# Fitting a minibinder to a hydrophobic patch with a charged rim on glutaredoxin

This site on a glutaredoxin from the spotted fever group asks for two kinds of chemistry at once. A strand and its neighbouring helices expose a patch of valine, leucine, isoleucine and methionine, with a tryptophan on a loop alongside. Around them lie acidic and basic side chains that are costly to take out of water. A binder has to cover the nonpolar surface without burying those charges unpaired.

Target sequence: MLENKSFKFIENEIKNNKVALFMKGTKESPACGFSGTVVAILNKLGVEFRDINVLFDAELREDLKKFSDWPTFPQLYINGELVGGCDIVRELYQSGELEKMLKAYTR

Starting minibinder, 70 residues: PPFTPEQEREMIERIQALLKAKEFDEAIRYLIIMARKRARSDIKVIRAGFKALYDARKAAGLPPGRDEDQ

Predicted starting complex, target first:
């Protein structure tokens, strides 16, 4: 039962965008190093993504943790599925797995 | 290839043992190796491992790690 306005917003964003990043700050101005690292990785791969700044909406920020069952930011979603935060995304990038996940949808 | 159910159970047990022993650096190294060798379909296991690490660090009074909520 999803009566929560934040949950509906989150569901729409991850459904409507192949790549969605819930982050601290914006992709033009990340507010923390962890968010900045994920932005840099996505930019290096040439990936268009939807960025959602959680710092301006404390309710959204807390509801994202409940929605995803993931306690930290950033949170990267690909095709509606949570990939993880900075630690996981960085390791997938270094191994080449992240590029494979993204190329499957852009070739 | 994806972990089999037995491999997944063994991995969870190993990570839990490392976290119980507060061997956080070893747990992180193990998780990194597993993440680098996993296909996309296995991301749920990797996420569960990192979440357990973050929760255990928080319970020990430490920063959760690189993905902390600030």
């Amino acid at each position: 039962m999803l009566e929560n306005k934040s949950f509906k917003f989150i569901e729409n964003e991850i459904k409507n965008n192949k790549v969605a990043l819930f982050m601290k700050g914006t992709k033009e101005s990340p507010a923390c190093g962890f968010s900045g690292t994920v932005v840099a990785i996505l930019n290096k791969l040439g990936v268009e993504f939807r960025d959602i700044n959680v710092l301006f909406d404390a309710e959204l920020r807390e509801d994202l943790k409940k929605f995803s069952d993931w306690p930290t930011f950033p949170q990267l979603y690909i095709n509606g599925e949570l990939v993880g935060g900075c630690d996981i995304v960085r390791e997938l990038y270094q191994s080449g797995e992240l590029e494979k996940m993204l190329k499957a949808y852009t070739r | 290839p994806p972990f089999t159910p037995e491999q997944e159970r063994e991995m969870i047990e190993r990570i839990q043992a490392l976290l119980k022993a507060k061997e956080f650096d070893e747990a992180i190294r193990y998780l990194i190796i597993m993440a680098r060798k996993r296909a996309r379909s296995d991301i749920k296991v990797i996420r569960a491992g990192f979440k357990a690490l973050y929760d255990a660090r928080k319970a020990a009074g430490l920063p959760p790690g690189r993905d902390e909520d600030q």

The structures here are modelled, and every effect on binding is a prediction drawn from them rather than a measurement.

In the starting design, the binder's third helix lies across the target's Trp70, Val83 and Ile88. Its second helix meets the target helix bearing Glu91, and its C-terminal tail reaches toward the target's Lys24, Arg61 and Lys65. Each mutant carries one edit to the best design so far and is compared with that design.

## Arg47Leu

With leucine in place of the binder's Arg47, predicted affinity is much lower. The arginine extends from the third helix along the target's Trp70, Leu82, Val83 and Ile88, and hydrogen-bonds to the backbone of Leu82. Leucine might seem suited to such greasy neighbours, but it is shorter and its side chain cannot donate a hydrogen bond. The mutant has no reliable placement on the target, so the need for reach and a polar tip is an inference. Arg47 stays.

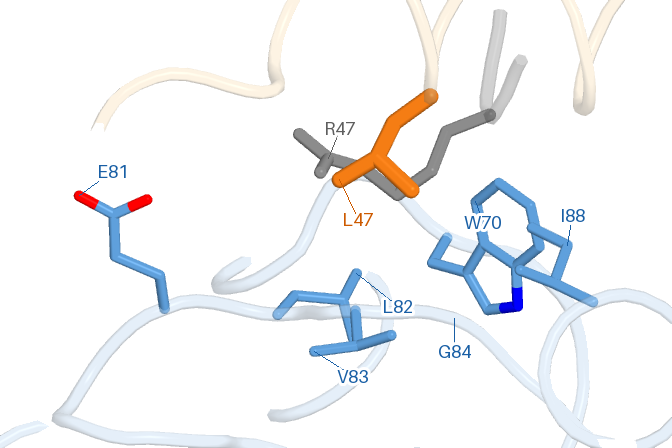
Arg47Leu, with the old side chain in gray, the new one in orange, and target residues including Trp70, Leu82, Val83 and Ile88 in blue. Dashes in these pictures mark polar contacts in a single prediction; the discussion ignores those that don't recur across predictions.

## Gln70Leu

Changing the binder's C-terminal Gln70 to leucine gives a mutant that ranks lower. Gln70 hydrogen-bonds to the target's Lys24 and Arg61 through its backbone, which leucine could in principle do as well. Those contacts therefore don't explain the loss, and the mutant's pose is too uncertain to help. A nonpolar side chain may simply be a poor fit for such charged surroundings.

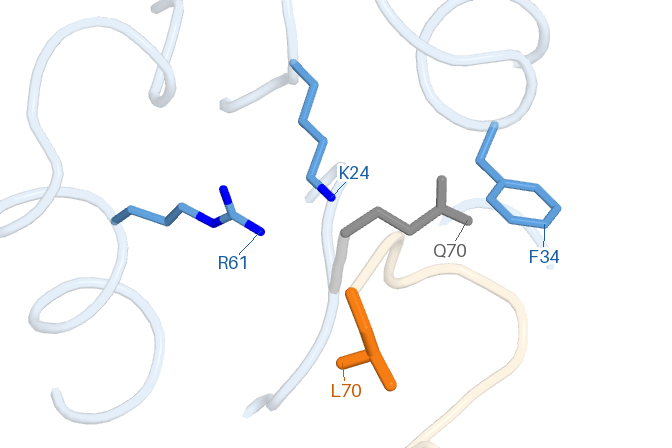
Gln70Leu beside the target's Lys24, Phe34 and Arg61.

## Arg66Glu

Reversing the charge at position 66 in the tail makes the design less likely to bind, by the model. Arg66 rests against the target's Phe34 and Asp87, close to the like charge of the target's Arg90. Glutamate could relieve that repulsion, but it would also bring an acid up to Asp87 and add negative charge to an already acidic tail. That trade is probably unfavorable, though there is no dependable structure of the mutant complex to confirm it.

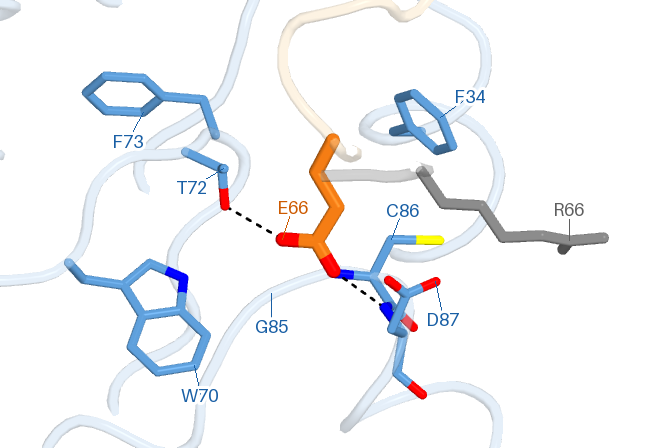
Arg66Glu with nearby target residues, including Phe34, Thr72, Cys86 and Asp87.

## Ile43Lys

Predicted affinity decreases sharply when the binder's Ile43 becomes lysine. The isoleucine, early in the third helix, sits against the target's Val83 in the hydrophobic patch. The model cannot settle on a binding mode for the mutant. A likely reason is that lysine in the same spot would have to shed water from its charged tip among mostly nonpolar neighbours.

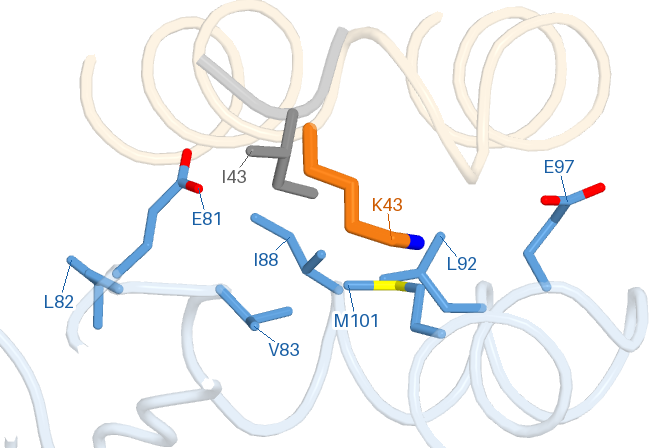
Ile43Lys laid onto the earlier design's pose, with target residues including Val83, Ile88, Leu92 and Met101.

## Arg47Lys

The conservative edit Arg47Lys ranks lower than the starting design. How this mutant sits on the target is unclear, but the penalty is smaller than with leucine. Lysine keeps the positive charge and a long aliphatic stem, which may partly substitute for arginine. It lacks the flat guanidinium group, which plausibly lets arginine both lie against the target's Trp70 and reach the backbone of Leu82.

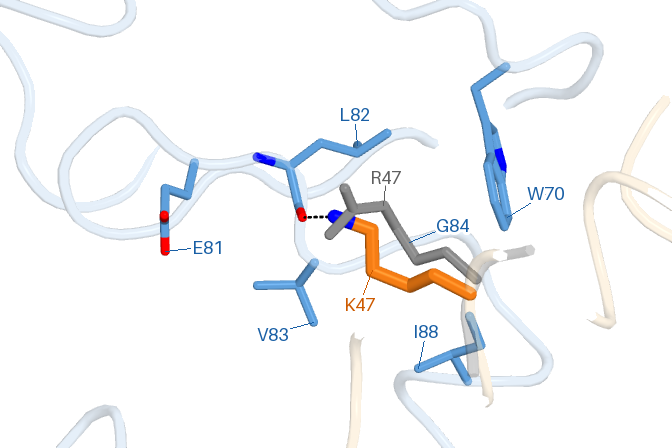
Arg47Lys next to the target's Trp70, Glu81 through Gly84, and Ile88.

## Ile43Val

Trimming the binder's Ile43 to valine leaves predicted affinity lower. Valine is still hydrophobic and beta-branched, but it is one carbon smaller and may fill the space over the target's Val83 less well. No trustworthy pose emerges to test that idea. The loss is milder than with lysine, which suggests that underfilling this spot costs less than charging it.

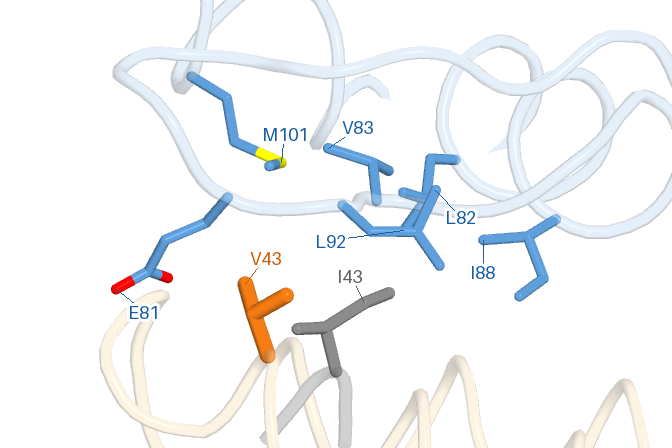
Ile43Val among target residues including Val83, Ile88, Leu92 and Met101.

## Ala35Lys

Lysine in place of Ala35, on the binder's second helix, makes the mutant far less likely to bind, by the model. Alanine only grazes the target's Glu91 and Leu92, and one could imagine a lysine pairing with that glutamate. Instead, the complex loses its well-defined arrangement. The alanine may mark a place where the helices approach too closely for a long side chain. The starting design remains the best design so far.

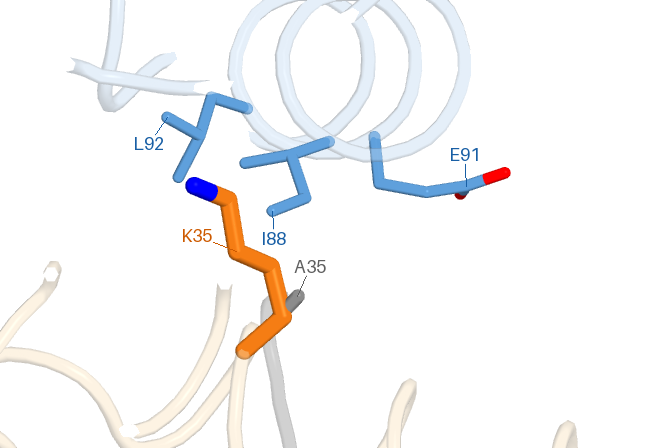
Ala35Lys laid onto the earlier design's pose, beside the target's Ile88, Glu91 and Leu92.

## Ile32Arg

Arginine in place of Ile32, also on the second helix, gives much higher predicted affinity. Isoleucine lies against the target's Glu91 while offering nothing to its charge. Arginine keeps that packing and adds a salt bridge to the same residue.

Further along the binder, the backbone of Arg36 gains a hydrogen bond to the target's Ser95, and Arg38 settles against the target's Leu92 and Glu97. The benefit probably combines charge pairing with better seating of this whole stretch. Ile32Arg is carried forward.

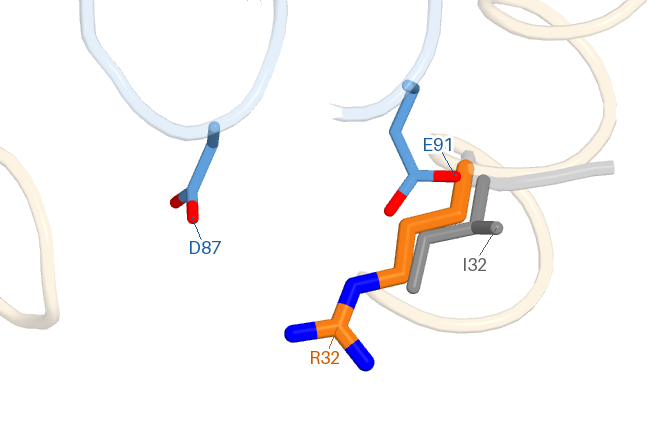
Ile32Arg with the target's Asp87 and Glu91.

## Ile43Tyr

On the Arg32 background, Ile43Tyr ranks far lower. Tyrosine keeps the contact with the target's Val83, extends to Leu92 and Met101, and hydrogen-bonds to Glu81. The binder's Lys44 also gains a salt bridge to Glu81, and its Arg47 picks up the target's Ile88.

However, the binder's Arg36 loses its backbone bond to Ser95, and Arg38 leaves Leu92 and Glu97. The ring seems to make room for itself at the expense of the neighbouring segment, so added local contacts need not mean a better overall fit. Ile43 stays.

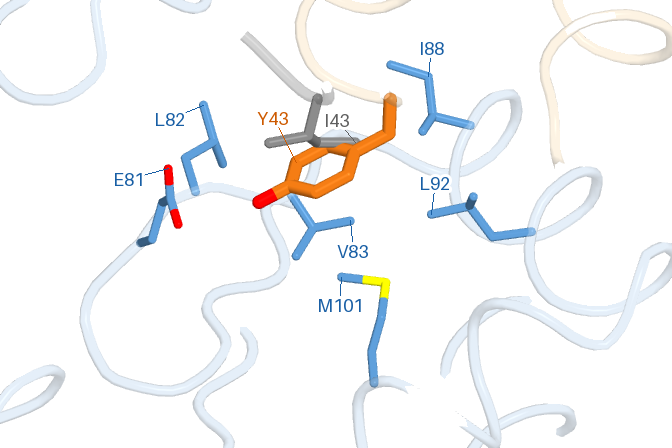
Ile43Tyr with target residues including Glu81, Val83, Leu92 and Met101.

## Glu68His

The modelled interface deteriorates when Glu68 in the binder's tail becomes histidine. Glutamate lies against the target's Thr72, whereas histidine contacts Phe34. Distant contacts change too: the binder's Arg40 and Arg47 gain packing against the target's Met101 and Ile88, respectively, while the Arg36 backbone bond and the Arg38 contacts disappear. Altering the tail may shift the whole binder, so the loss is hard to assign to one contact.

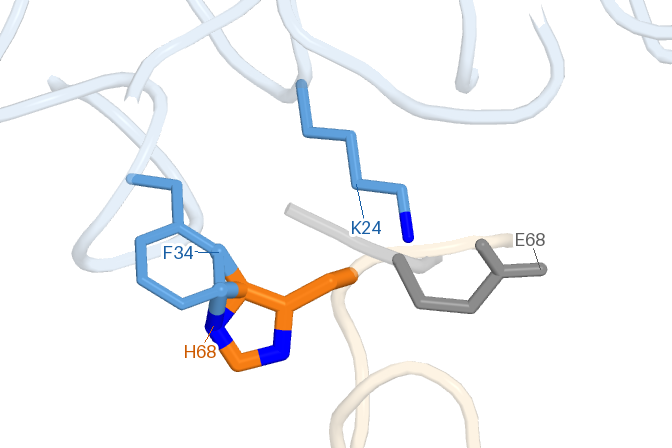
Glu68His, with the old binder laid onto the new pose, near the target's Lys24 and Phe34.

## Glu68Asp

Shortening the same residue to aspartate decreases predicted affinity. Asp68 makes a backbone hydrogen bond to the target's Lys24 but gives up the packing against Thr72. Negative charge alone is evidently not enough here. Both histidine and aspartate lose Thr72, which suggests that glutamate's length and shape help position the tail. Glu68 is retained.

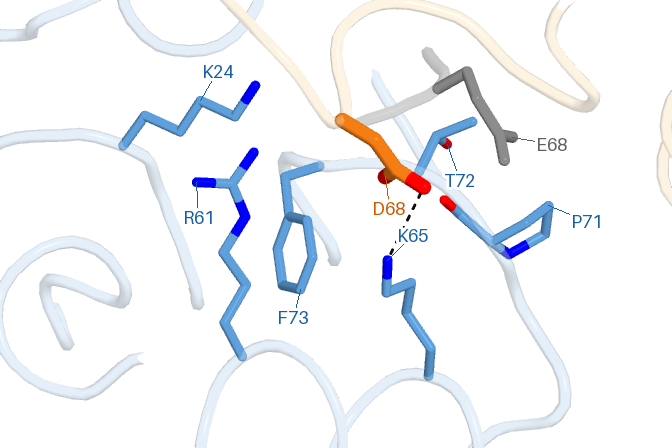
Glu68Asp, with the old binder laid onto the new pose, among target residues including Lys24, Arg61, Lys65 and Thr72.

## Arg36His

Histidine at position 36 of the binder's second helix makes binding less likely, by the model. Arg36 forms a salt bridge with the target's Glu91, hydrogen-bonds to Gln94, and bonds through its backbone to Ser95. Histidine still touches these residues, but its only polar link is a hydrogen bond to Glu91. Meanwhile, the binder's Arg40 gains the target's Met101, and Arg38 loses Glu97. A short, mostly neutral ring is probably a poor substitute for a full positive charge beside Glu91.

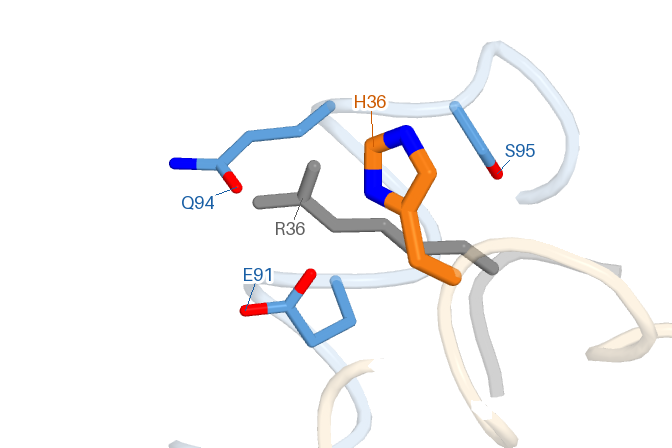
Arg36His facing the target's Glu91, Gln94 and Ser95.

## Lys51Ala

The modelled interface deteriorates greatly with Lys51Ala. From the binder's third helix, lysine lies against the target's Asp69 and forms a salt bridge with it. Alanine makes no lasting contact with the target, and the binder's Arg36 also loses its backbone bond to Ser95. The size of the drop suggests that this ion pair helps hold the helix in register over the hydrophobic patch.

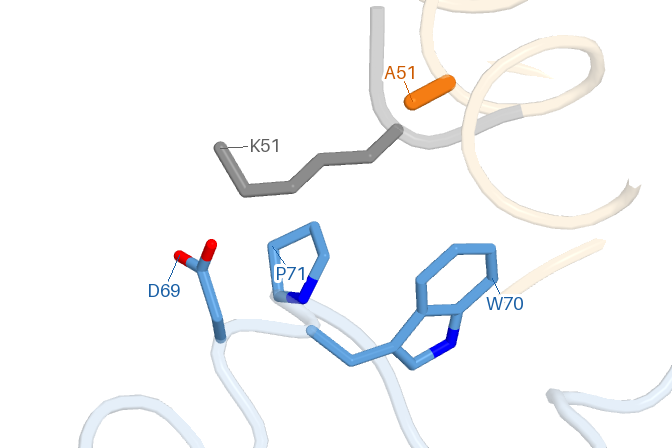
Lys51Ala with the target's Asp69, Trp70 and Pro71.

## Arg38Asn

Asparagine at position 38, in the loop between the binder's second and third helices, ranks lower. Arginine lies along the target's Leu92 and Glu97, while asparagine only brushes Glu97. The binder's Glu68 also comes off the target's Thr72. The mutant appears to give up packing with nothing in return, and the best design so far still carries Ile32Arg alone.

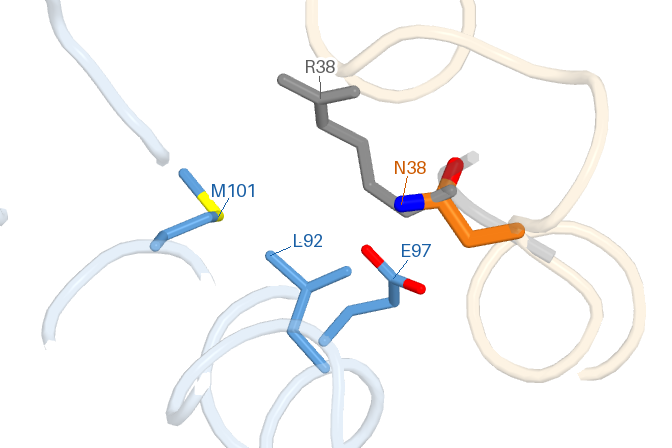
Arg38Asn near the target's Leu92, Glu97 and Met101.

## Arg38Ala

With alanine at that position, predicted affinity increases greatly. Ala38 itself makes only glancing contact with the target's Leu92 and Glu97, but its neighbours adjust. The binder's Arg36 trades its backbone bond to Ser95 for packing against Gln94 and Ser95, and the backbone of its Arg40 gains a hydrogen bond to Glu97.

Removing arginine cannot be the whole explanation, because asparagine does that too. A small nonpolar methyl group may let the loop settle beside Leu92 in a way that a polar amide does not. Arg38Ala is carried forward with Ile32Arg.

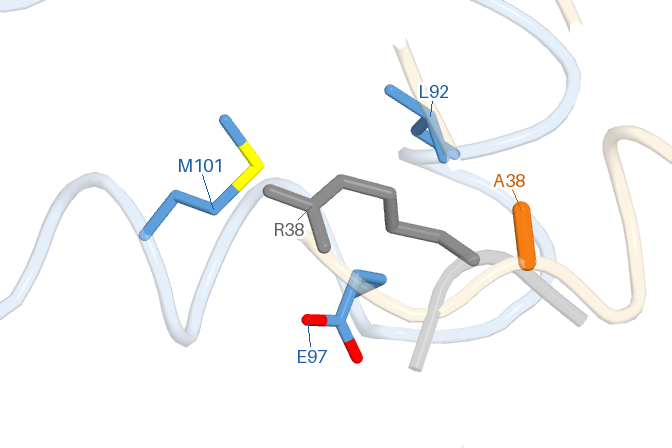
Arg38Ala near the target's Leu92, Glu97 and Met101.

## Asp67Gly

Predicted affinity is essentially unchanged by Asp67Gly in the binder's tail. Although Asp67 hydrogen-bonds to the target in the starting design, in the best design so far it merely skims the target's Phe34. Glycine lightly touches Phe34, Cys86 and Asp87. The binder's Glu68 gains contact with the target's Gly85 and a hydrogen bond to the Cys86 backbone, while its Lys51 exchanges the target's Pro71 for Trp70. The aspartate apparently contributes little in this pose, or the rearrangement compensates for it. The edit is not kept.

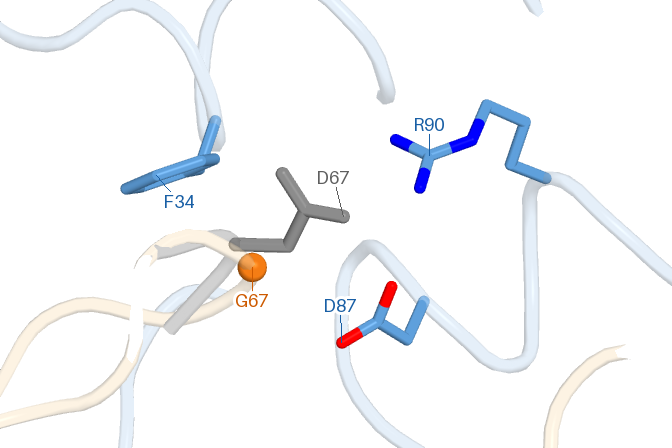
Asp67Gly with the target's Phe34, Asp87 and Arg90.

## The best design overall

The highest-ranked design combines Ile32Arg and Arg38Ala, and its predicted affinity is much higher than that of the starting design.

Final sequence: PPFTPEQEREMIERIQALLKAKEFDEAIRYLRIMARKAARSDIKVIRAGFKALYDARKAAGLPPGRDEDQ

Its interface is modelled with confidence. Here the binder's Arg32 still lies against the target's Glu91 but makes its salt bridge with Asp87, despite the nearby positive charge of the target's Arg90. The binder's Arg36 supplies the salt bridge to Glu91.

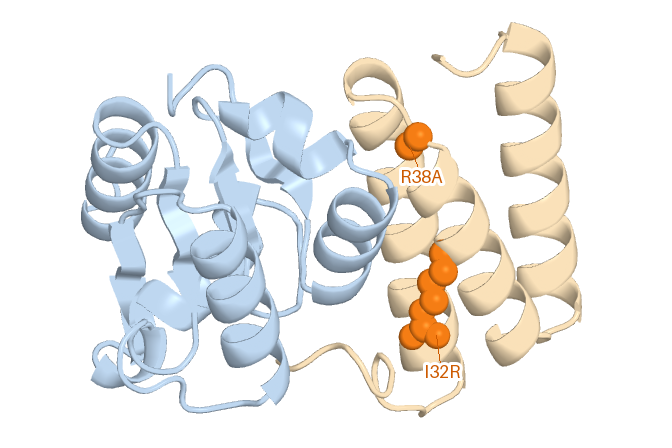
The whole final complex, with the target in pale blue, the binder in pale orange, and the side chains changed by Ile32Arg and Arg38Ala as orange spheres.

## What this target wants from a binder

At the centre, the predictions favor a helix with closely fitted side chains. Binder position 43 does best with isoleucine over the target's Val83, Leu92 and Met101, and the smaller, charged and aromatic replacements all rank lower. Position 47 favors arginine, which combines nonpolar packing with a hydrogen bond to the target's strand. The binder's Ile46, Phe50 and Tyr54 together cover the target's Ile88, Trp70 and Pro71, though no mutant tests them.

At the rim, the predictions favor long basic side chains facing the target's acids: arginines at binder positions 32 and 36 for Asp87 and Glu91, and lysine at 51 for the target's Asp69. Alanine is preferred at binder positions 35 and 38, probably because it lets the surrounding chain sit well.

In the tail, the binder's own Asp69 pairs with the target's Lys24 and bonds backbone to backbone with Phe73. The model favors keeping the binder's Arg66, Glu68 and Gln70, although the final contacts don't fully explain why, and it tolerates glycine at 67.

The changes to avoid, by these predictions, are putting charge or bulk into the snug positions, removing the basic partners of the target's acids, and swapping a polar residue for a hydrophobic one just because its neighbours are nonpolar.